The target is aspartate 1-decarboxylase from candidate phyla bacteria, possibly a single domain of it.

Target sequence: MQKIILNSKIHRMLVTNKNINYEGSIEIDKEILDLSNIHEGEMVQVVNLNTGERFETYTIAGKPGSRVCALNGGAARKGEIGDLLLIMSYCIIDLDKIETHKPTILIMGEGNEVKAKK

Starting minibinder sequence: SNVSALSNDDVTEMNAQGLALFRKHGIDDSELWRDFVRLVARYRSEQGLDIDAAIAAAFRIVLRRARAKRQ

This is the structural model for those sequences.
């Protein structure tokens, strides 16, 4: 039996850009994706902490070190520059692995710096 | 016509210079950081300022607001 369980969570990622004319996605600094154990193209659930909007999209890698978080295409209608996001990825694991599974959690600060990794 | 105001290079510069300015002036306030980011984007898109000028103009307003909050 397999379960869908939290893989990673990025808390308080600030929207830096909106690109309505791009393909729908969320663009996240490659270094932050790596630290959060989220891969380019991975499906994520996004919650806008300022509005309560919730949506699903896929990630694309932004310039390493830029600390970019961009809402592209249809996602651009789900937030404004400056909004804080909760970004979650999920994985499918065997039931007998749940007790040892530990998700990766990043807490973001000003400038989209990583303040804590858990 | 909905073109992003900030390129990825602009975002890199905004975050690097903005964090340095906030730290230099002892500003640790998430609402002021949000204001800063929004103002940089507006100066870039509405007034066509280059990124360095947009950052300087945005921070001038943020610094004024930070000082007002301390009084």
């Amino acid at each position: 039996m397999q379960k869908i369980i939290l893989n990673s969570k990025i808390h308080r990622m600030l929207v830096t850009n909106k690109n309505i004319n791009y393909e729908g996605s969320i663009e996240i600094d490659k270094e932050i994706l790596d630290l959060s154990n989220i891969h380019e193209g991975e499906m994520v659930q996004v919650v806008n902490l300022n509005t309560g909007e919730r949506f699903e999209t896929y990630t694309i890698a932004g310039k390493p070190g830029s600390r970019v978080c961009a809402l592209n295409g249809g996602a651009a209608r789900k937030g404004e520059i400056g909004d804080l996001l909760l970004i979650m990825s999920y994985c499918i694991i065997d039931l007998d692995k749940i007790e040892t599974h530990k998700p990766t959690i990043l807490i973001m600060g000003e400038g989209n710096e990583v303040k804590a990794k858990k | 016509s909905n073109v992003s105001a900030l390129s990825n290079d602009d975002v890199t510069e905004m975050n690097a210079q903005g964090l340095a300015l906030f730290r230099k002036h002892g500003i640790d306030d998430s609402e002021l950081w949000r204001d800063f980011v929004r103002l940089v984007a507006r100066y870039r898109s509405e007034q066509g300022l280059d990124i360095d000028a947009a950052i300087a103009a945005a921070f001038r307003i943020v610094l004024r607001r930070a000082r007002a909050k301390r009084q």

Every structure and every effect on binding described here came from computation, not from an experiment.

The first candidate gave the binder asparagine in place of Leu6, histidine in place of Asn8 and glutamate in place of Arg64. Predicted affinity was higher than for the starting design. In helix 1, His8 kept the hydrogen bond to target Glu27 and added packing against target Gly62, Lys63, Ser66 and Val68. Position 6 lost its backbone hydrogen bond to target Asn17, and position 64, in helix 3, had no lasting contact before or after. A ring that both packs and hydrogen bonds may explain the gain, though it was not tested alone. All three edits were kept, making this design the baseline for further edits.

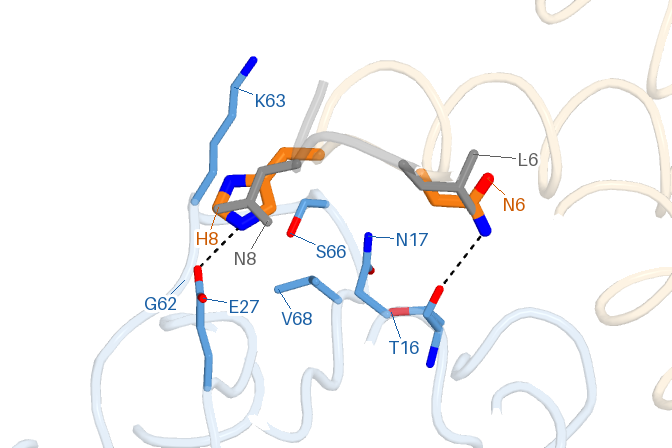
Histidine in place of Asn8 and asparagine in place of Leu6, with old side chains gray, new ones orange, and target residues including Asn17, Glu27 and Lys63 blue. Here and below, any dashes link polar atoms that lie close in one sampled model; the text follows the consensus of the predictions, so the two can differ.

The next candidate had asparagine in place of Ser4, leucine in place of Asn6 and histidine in place of Trp33. It was far less likely to bind, by the model, and was dropped. No reliable bound arrangement emerged. In the baseline, Ser4 had only grazed the target and Asn6 had made no stable contact, whereas Trp33 in helix 2 had rested against target Glu110 and Gly111. Losing that broad aromatic surface was the likeliest cause.

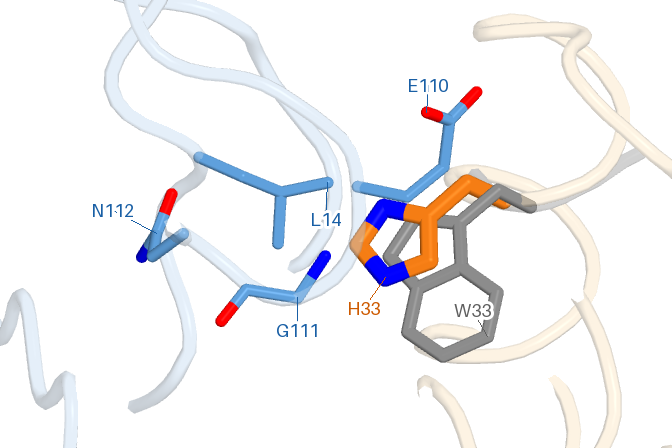
Histidine in place of Trp33, beside target Leu14, Glu110, Gly111 and Asn112.

With glutamine in place of Asn6 and glycine in place of Ser7, predicted affinity increased. Neither helix 1 position changed its contacts: position 6 still had no steady partner, and position 7 still brushed target Asn17. The gains appeared in the binder's N-terminal loop, where Ser1 hydrogen bonded to target Glu27, and Asn2 packed against target Tyr22 and bonded to the backbone of target Glu23. Glycine's flexibility may have helped the loop settle there. Both edits entered the baseline.

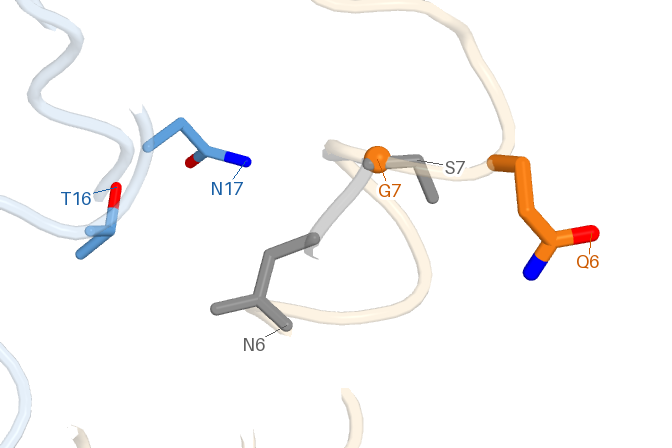
Glycine in place of Ser7 and glutamine in place of Asn6, near target Thr16 and Asn17.

Glutamate in place of Val3 and leucine in place of Arg38 made a much poorer predicted binder, which the model could not place with confidence. Val3, in the N-terminal loop, had lain against target Asn17, Glu27 and Val68, with a backbone hydrogen bond to that glutamate. Arg38, in helix 2, had bonded to the backbone of target Ile81 and formed a salt bridge with target Asp83. Bringing two acids together while removing a favorable charge pair plausibly hurt both sites. The baseline stood.

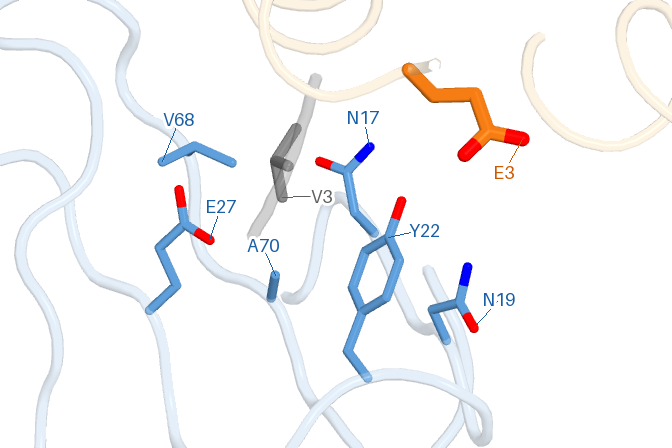
Glutamate in place of Val3, overlaid on the baseline pose near target Asn17, Glu27 and Val68.

Glutamate in place of Val3 was then paired with glutamate in place of Asp29. The predicted effect was negative. Position 29, also in a loop, only skimmed target Glu110 either way. Glu3, however, gave up valine's contacts and merely grazed target Asn19 and Tyr22, while binder Ser1 and Asn2 lost their recent gains. Repulsion from target Glu27 probably displaced the N-terminal loop. Neither edit was kept.

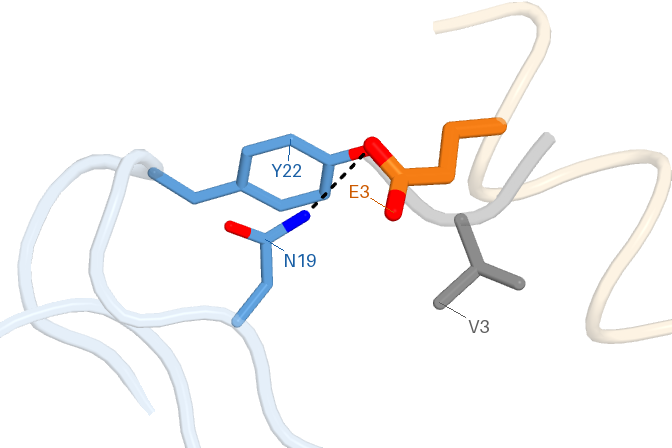
Glutamate in place of Val3 near target Asn19 and Tyr22, with the old binder overlaid on the new pose.

Another candidate carried glutamine in place of Val11 and lysine in place of Trp33. Predicted affinity was far lower, and no dependable complex was found. Val11 in helix 1 had packed against target Thr16, and Trp33 against target Glu110 and Gly111. Both edits exchanged a hydrophobic surface for a flexible polar side chain, which may have weakened the packing of both helices at once. The baseline was unchanged.

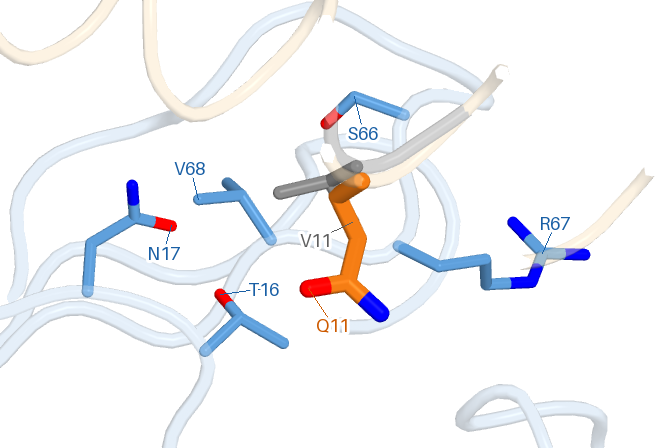
Glutamine in place of Val11, overlaid on the baseline pose near target Thr16, Arg67 and Val68.

Histidine in place of Asn2, phenylalanine in place of Asn15 and histidine in place of Arg34 came next. Predicted affinity decreased sharply, and the candidate was discarded. Its pose was uncertain, leaving only the old contacts as clues. Asn2 had hydrogen bonded to target Tyr22, Glu23 and Glu27, and Asn15 in helix 1 to the backbone of target Gly111. Arg34 in helix 2 had bonded to the backbone of target Gly82 and paired with target Asp83, a role that a shorter, mostly neutral histidine would struggle to fill.

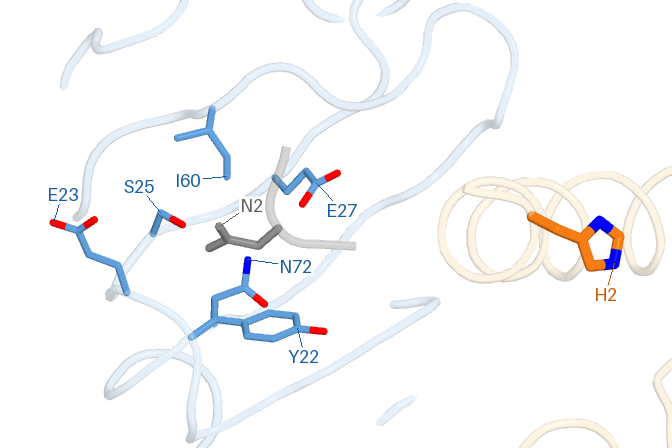
Histidine in place of Asn2, overlaid on the baseline pose near target Tyr22, Glu23 and Glu27.

For leucine in place of Asn2 with histidine in place of Trp33, the predicted effect was strongly negative. Leu2 packed against target Tyr22, Ile60 and Asn72 and kept the backbone bond to target Glu27, but lost the hydrogen bonds to target Tyr22 and Glu23. His33 made only glancing contact with target Leu14 and Gly111, suggesting that the smaller ring could not cover tryptophan's patch. Either loss could have contributed, and the baseline stayed.

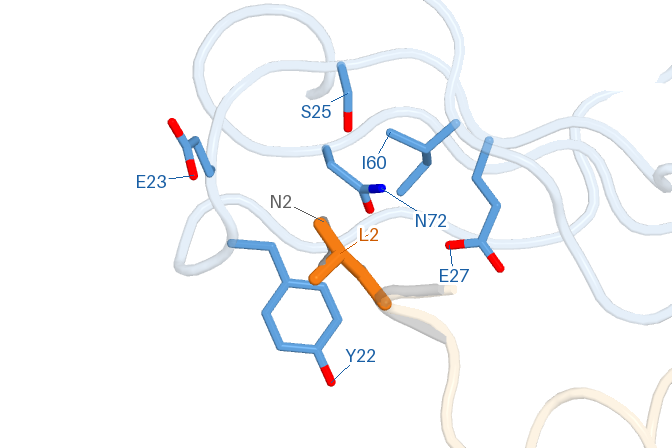
Leucine in place of Asn2, among target Tyr22, Glu23, Glu27, Ile60 and Asn72.

A candidate with asparagine in place of His8 and tyrosine in place of Arg34 was much less likely to bind, by the model. It had no convincing docked position and was set aside. Returning to asparagine presumably sacrificed histidine's packing against target Lys63, Ser66 and Val68, while uncharged tyrosine could not replace the salt bridge to target Asp83.

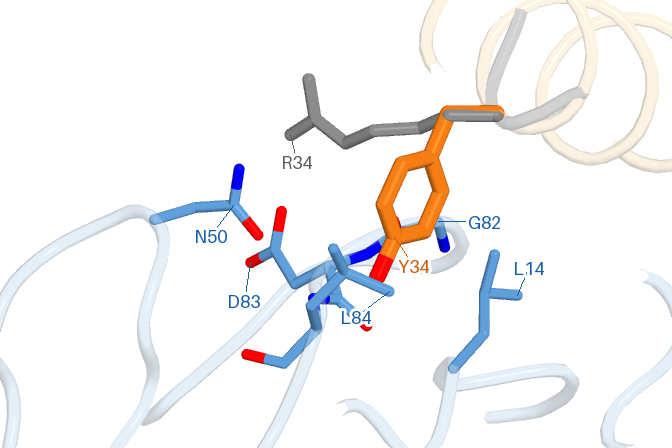
Tyrosine in place of Arg34, overlaid on the baseline pose near target Gly82, Asp83 and Leu84.

Arginine in place of Val3, tryptophan in place of His8 and tyrosine in place of Asp9 were tried together. Predicted affinity was lower. Trp8 still hydrogen bonded to target Glu27 and packed against the surrounding surface. Arg3, though, only leaned on that glutamate, forming no salt bridge and losing valine's other contacts. Tyr9 in helix 1 found nothing to replace aspartate's salt bridge with target Lys63. These losses seemed to outweigh anything the larger ring offered, so the baseline held.

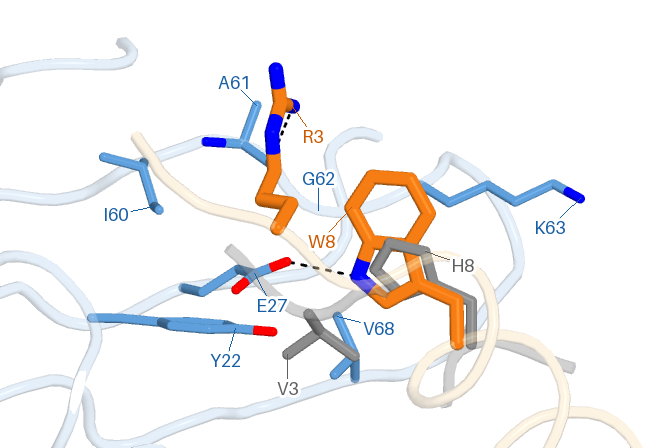
Tryptophan in place of His8 and arginine in place of Val3, near target Glu27, Gly62, Lys63 and Val68.

Lysine in place of Asn2 and glutamate in place of Val37 yielded a far poorer predicted binder, with no trustworthy pose. Val37 in helix 2 had sat against target Leu14, and burying a charge against a leucine is generally costly. Lysine may also have disrupted the loop's hydrogen bonds around target Tyr22 and Glu23. Both edits were dropped.

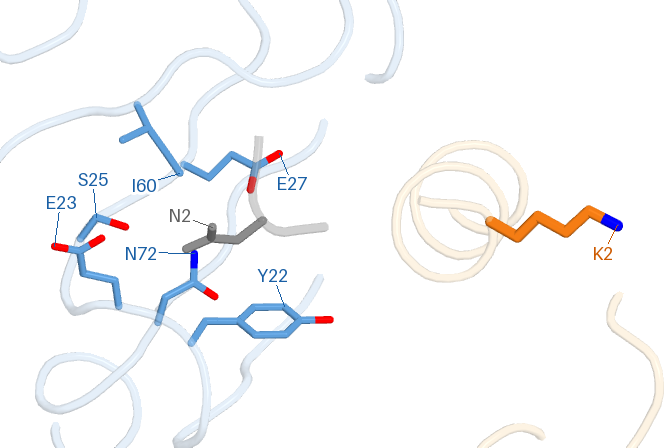
Lysine in place of Asn2, overlaid on the baseline pose near target Tyr22, Glu23 and Ile60.

With arginine in place of Gly7 and lysine in place of Arg38, predicted affinity decreased. Arg7 gained packing against target Asn17 and a salt bridge to target Glu27, but binder Ser1 and Asn2 lost the contacts that had appeared when Gln6 and Gly7 arrived. Lys38 still touched target Gly82, yet no longer bonded to target Ile81 or Asp83. Positive charge alone apparently could not stand in for arginine's reach and hydrogen bonding. The baseline was retained.

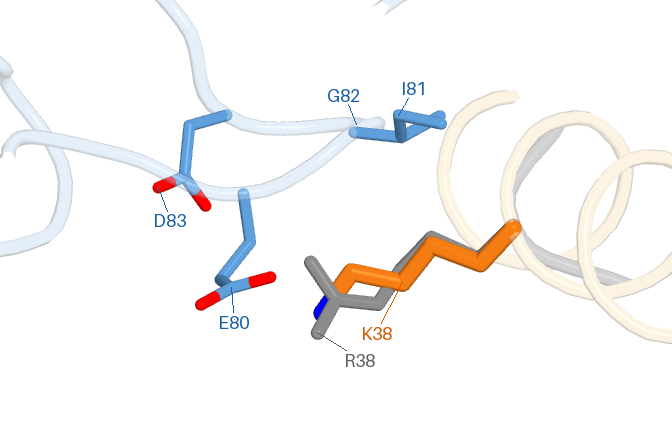
Lysine in place of Arg38, beside target Glu80, Ile81, Gly82 and Asp83.

The following candidate combined methionine in place of Leu19 with valine in place of Arg38. By the model, it was less likely to bind. In helix 1, position 19 shifted its packing from target Glu110 to Glu113. Val38 scarcely reached target Ile81 and Gly82, and the loss of arginine's hydrogen bond and salt bridge was the more probable cause. Neither edit went forward.

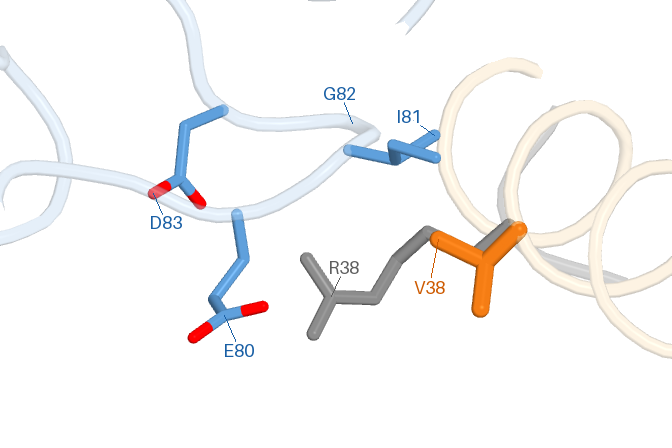
Valine in place of Arg38, beside target Ile81, Gly82 and Asp83.

Glutamate in place of Val37 and serine in place of Arg38 had a large negative predicted effect. The model settled on no clear complex. Helix 2 presumably lost both its hydrophobic match to target Leu14 and its salt bridge to target Asp83, while becoming more negative near that acid. The baseline remained as it was.

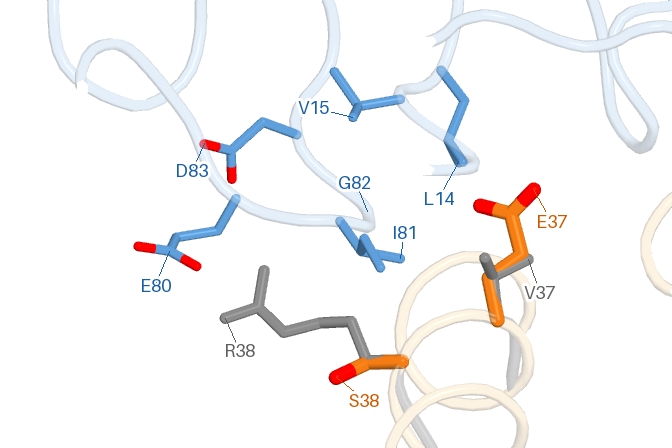
Serine in place of Arg38 and glutamate in place of Val37, overlaid on the baseline pose near target Leu14, Ile81 and Asp83.

Next came aspartate in place of Ser1 and serine in place of Asn2. This candidate was a better predicted binder. Asp1 traded a hydrogen bond to target Glu27 for packing against target Tyr22. Ser2 lost asparagine's hydrogen bonds and only lightly touched target Tyr22, Glu27 and Ile60. These contacts did not explain the improvement. Both edits joined the baseline.

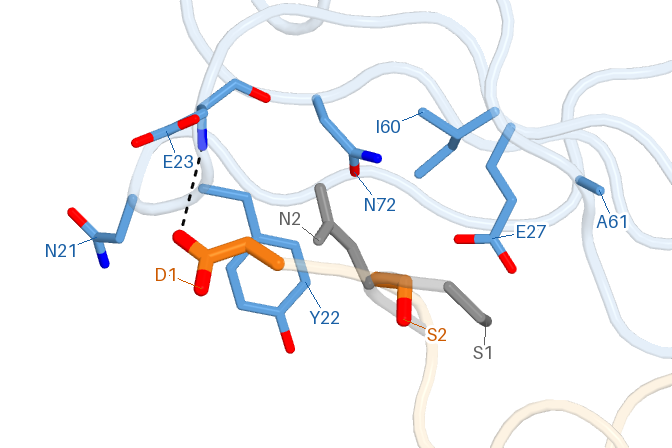
Serine in place of Asn2 and aspartate in place of Ser1, near target Tyr22, Glu23, Glu27 and Ile60.

With leucine in place of Val3, methionine in place of Asn15 and valine in place of Leu19, predicted affinity increased. Leu3 kept the packing against target Asn17 and the backbone bond to target Glu27, and Val19 still met target Glu110. Met15 gave up a hydrogen bond but spread across target Arg67, Gly111 and Asn112. Nearby, binder Val11 gained packing against target Arg67 and Val68, and binder Thr12 bonded to the backbone of target Ser66, although binder Arg34 lost its bond to target Gly82. A closer fit of helix 1 may account for the gain, with no single edit isolated. All three were carried forward.

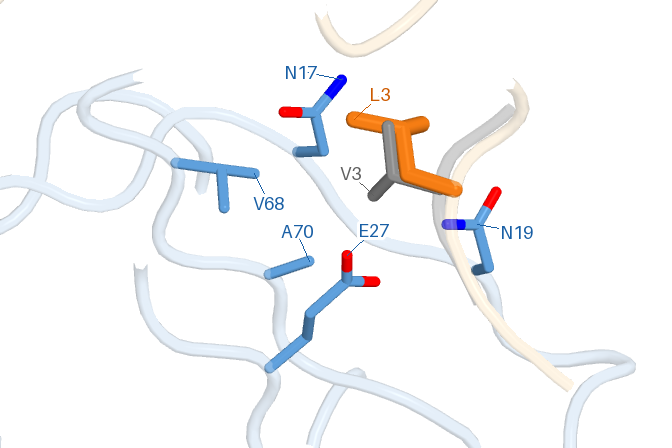
Leucine in place of Val3, near target Asn17, Glu27 and Val68.

That candidate was the best overall, with far higher predicted affinity than the starting design and a confidently modelled interface.

Final sequence: DSLSAQGHDDVTEMMAQGVALFRKHGIDDSELWRDFVRLVARYRSEQGLDIDAAIAAAFRIVLERARAKRQ

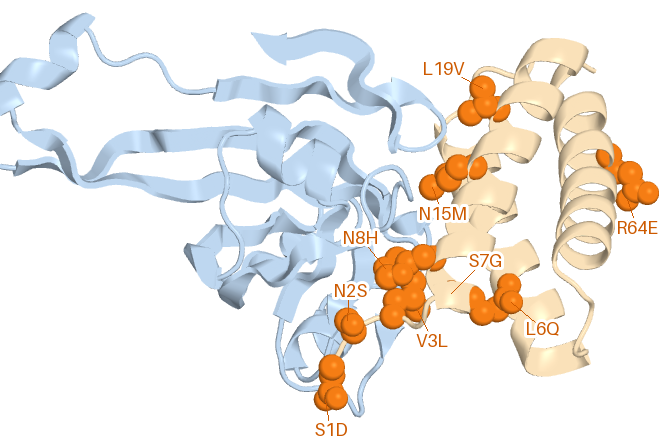
The whole final complex, with the target pale blue, the binder pale orange and side chains that differ from the start as orange spheres.

For this target, the predictions favored an interface carried by two helices and the N-terminal loop, though the grouped edits make each positional preference an inference. In helix 1, they favored a hydrogen-bonding ring, His8, at target Glu27, an acid at position 9 facing target Lys63, and hydrophobic side chains at positions 11, 15 and 19. The unedited binder Arg23 added salt bridges to target Glu110 and Glu113. In helix 2, they favored the large aromatic Trp33 over target Glu110 and Gly111, nonpolar Val37 against target Leu14, and arginines at positions 34 and 38 along target Ile81 to Asp83. Near the binder's N-terminus, the preferred combination was Asp1, a small Ser2, an aliphatic residue at position 3, and Gln6 with Gly7. The predictions disfavored candidates with larger side chains at position 2, charges at positions 3 or 37, smaller polar replacements for Trp33, or any of the substitutes tried for Arg34 and Arg38, even lysine at position 38.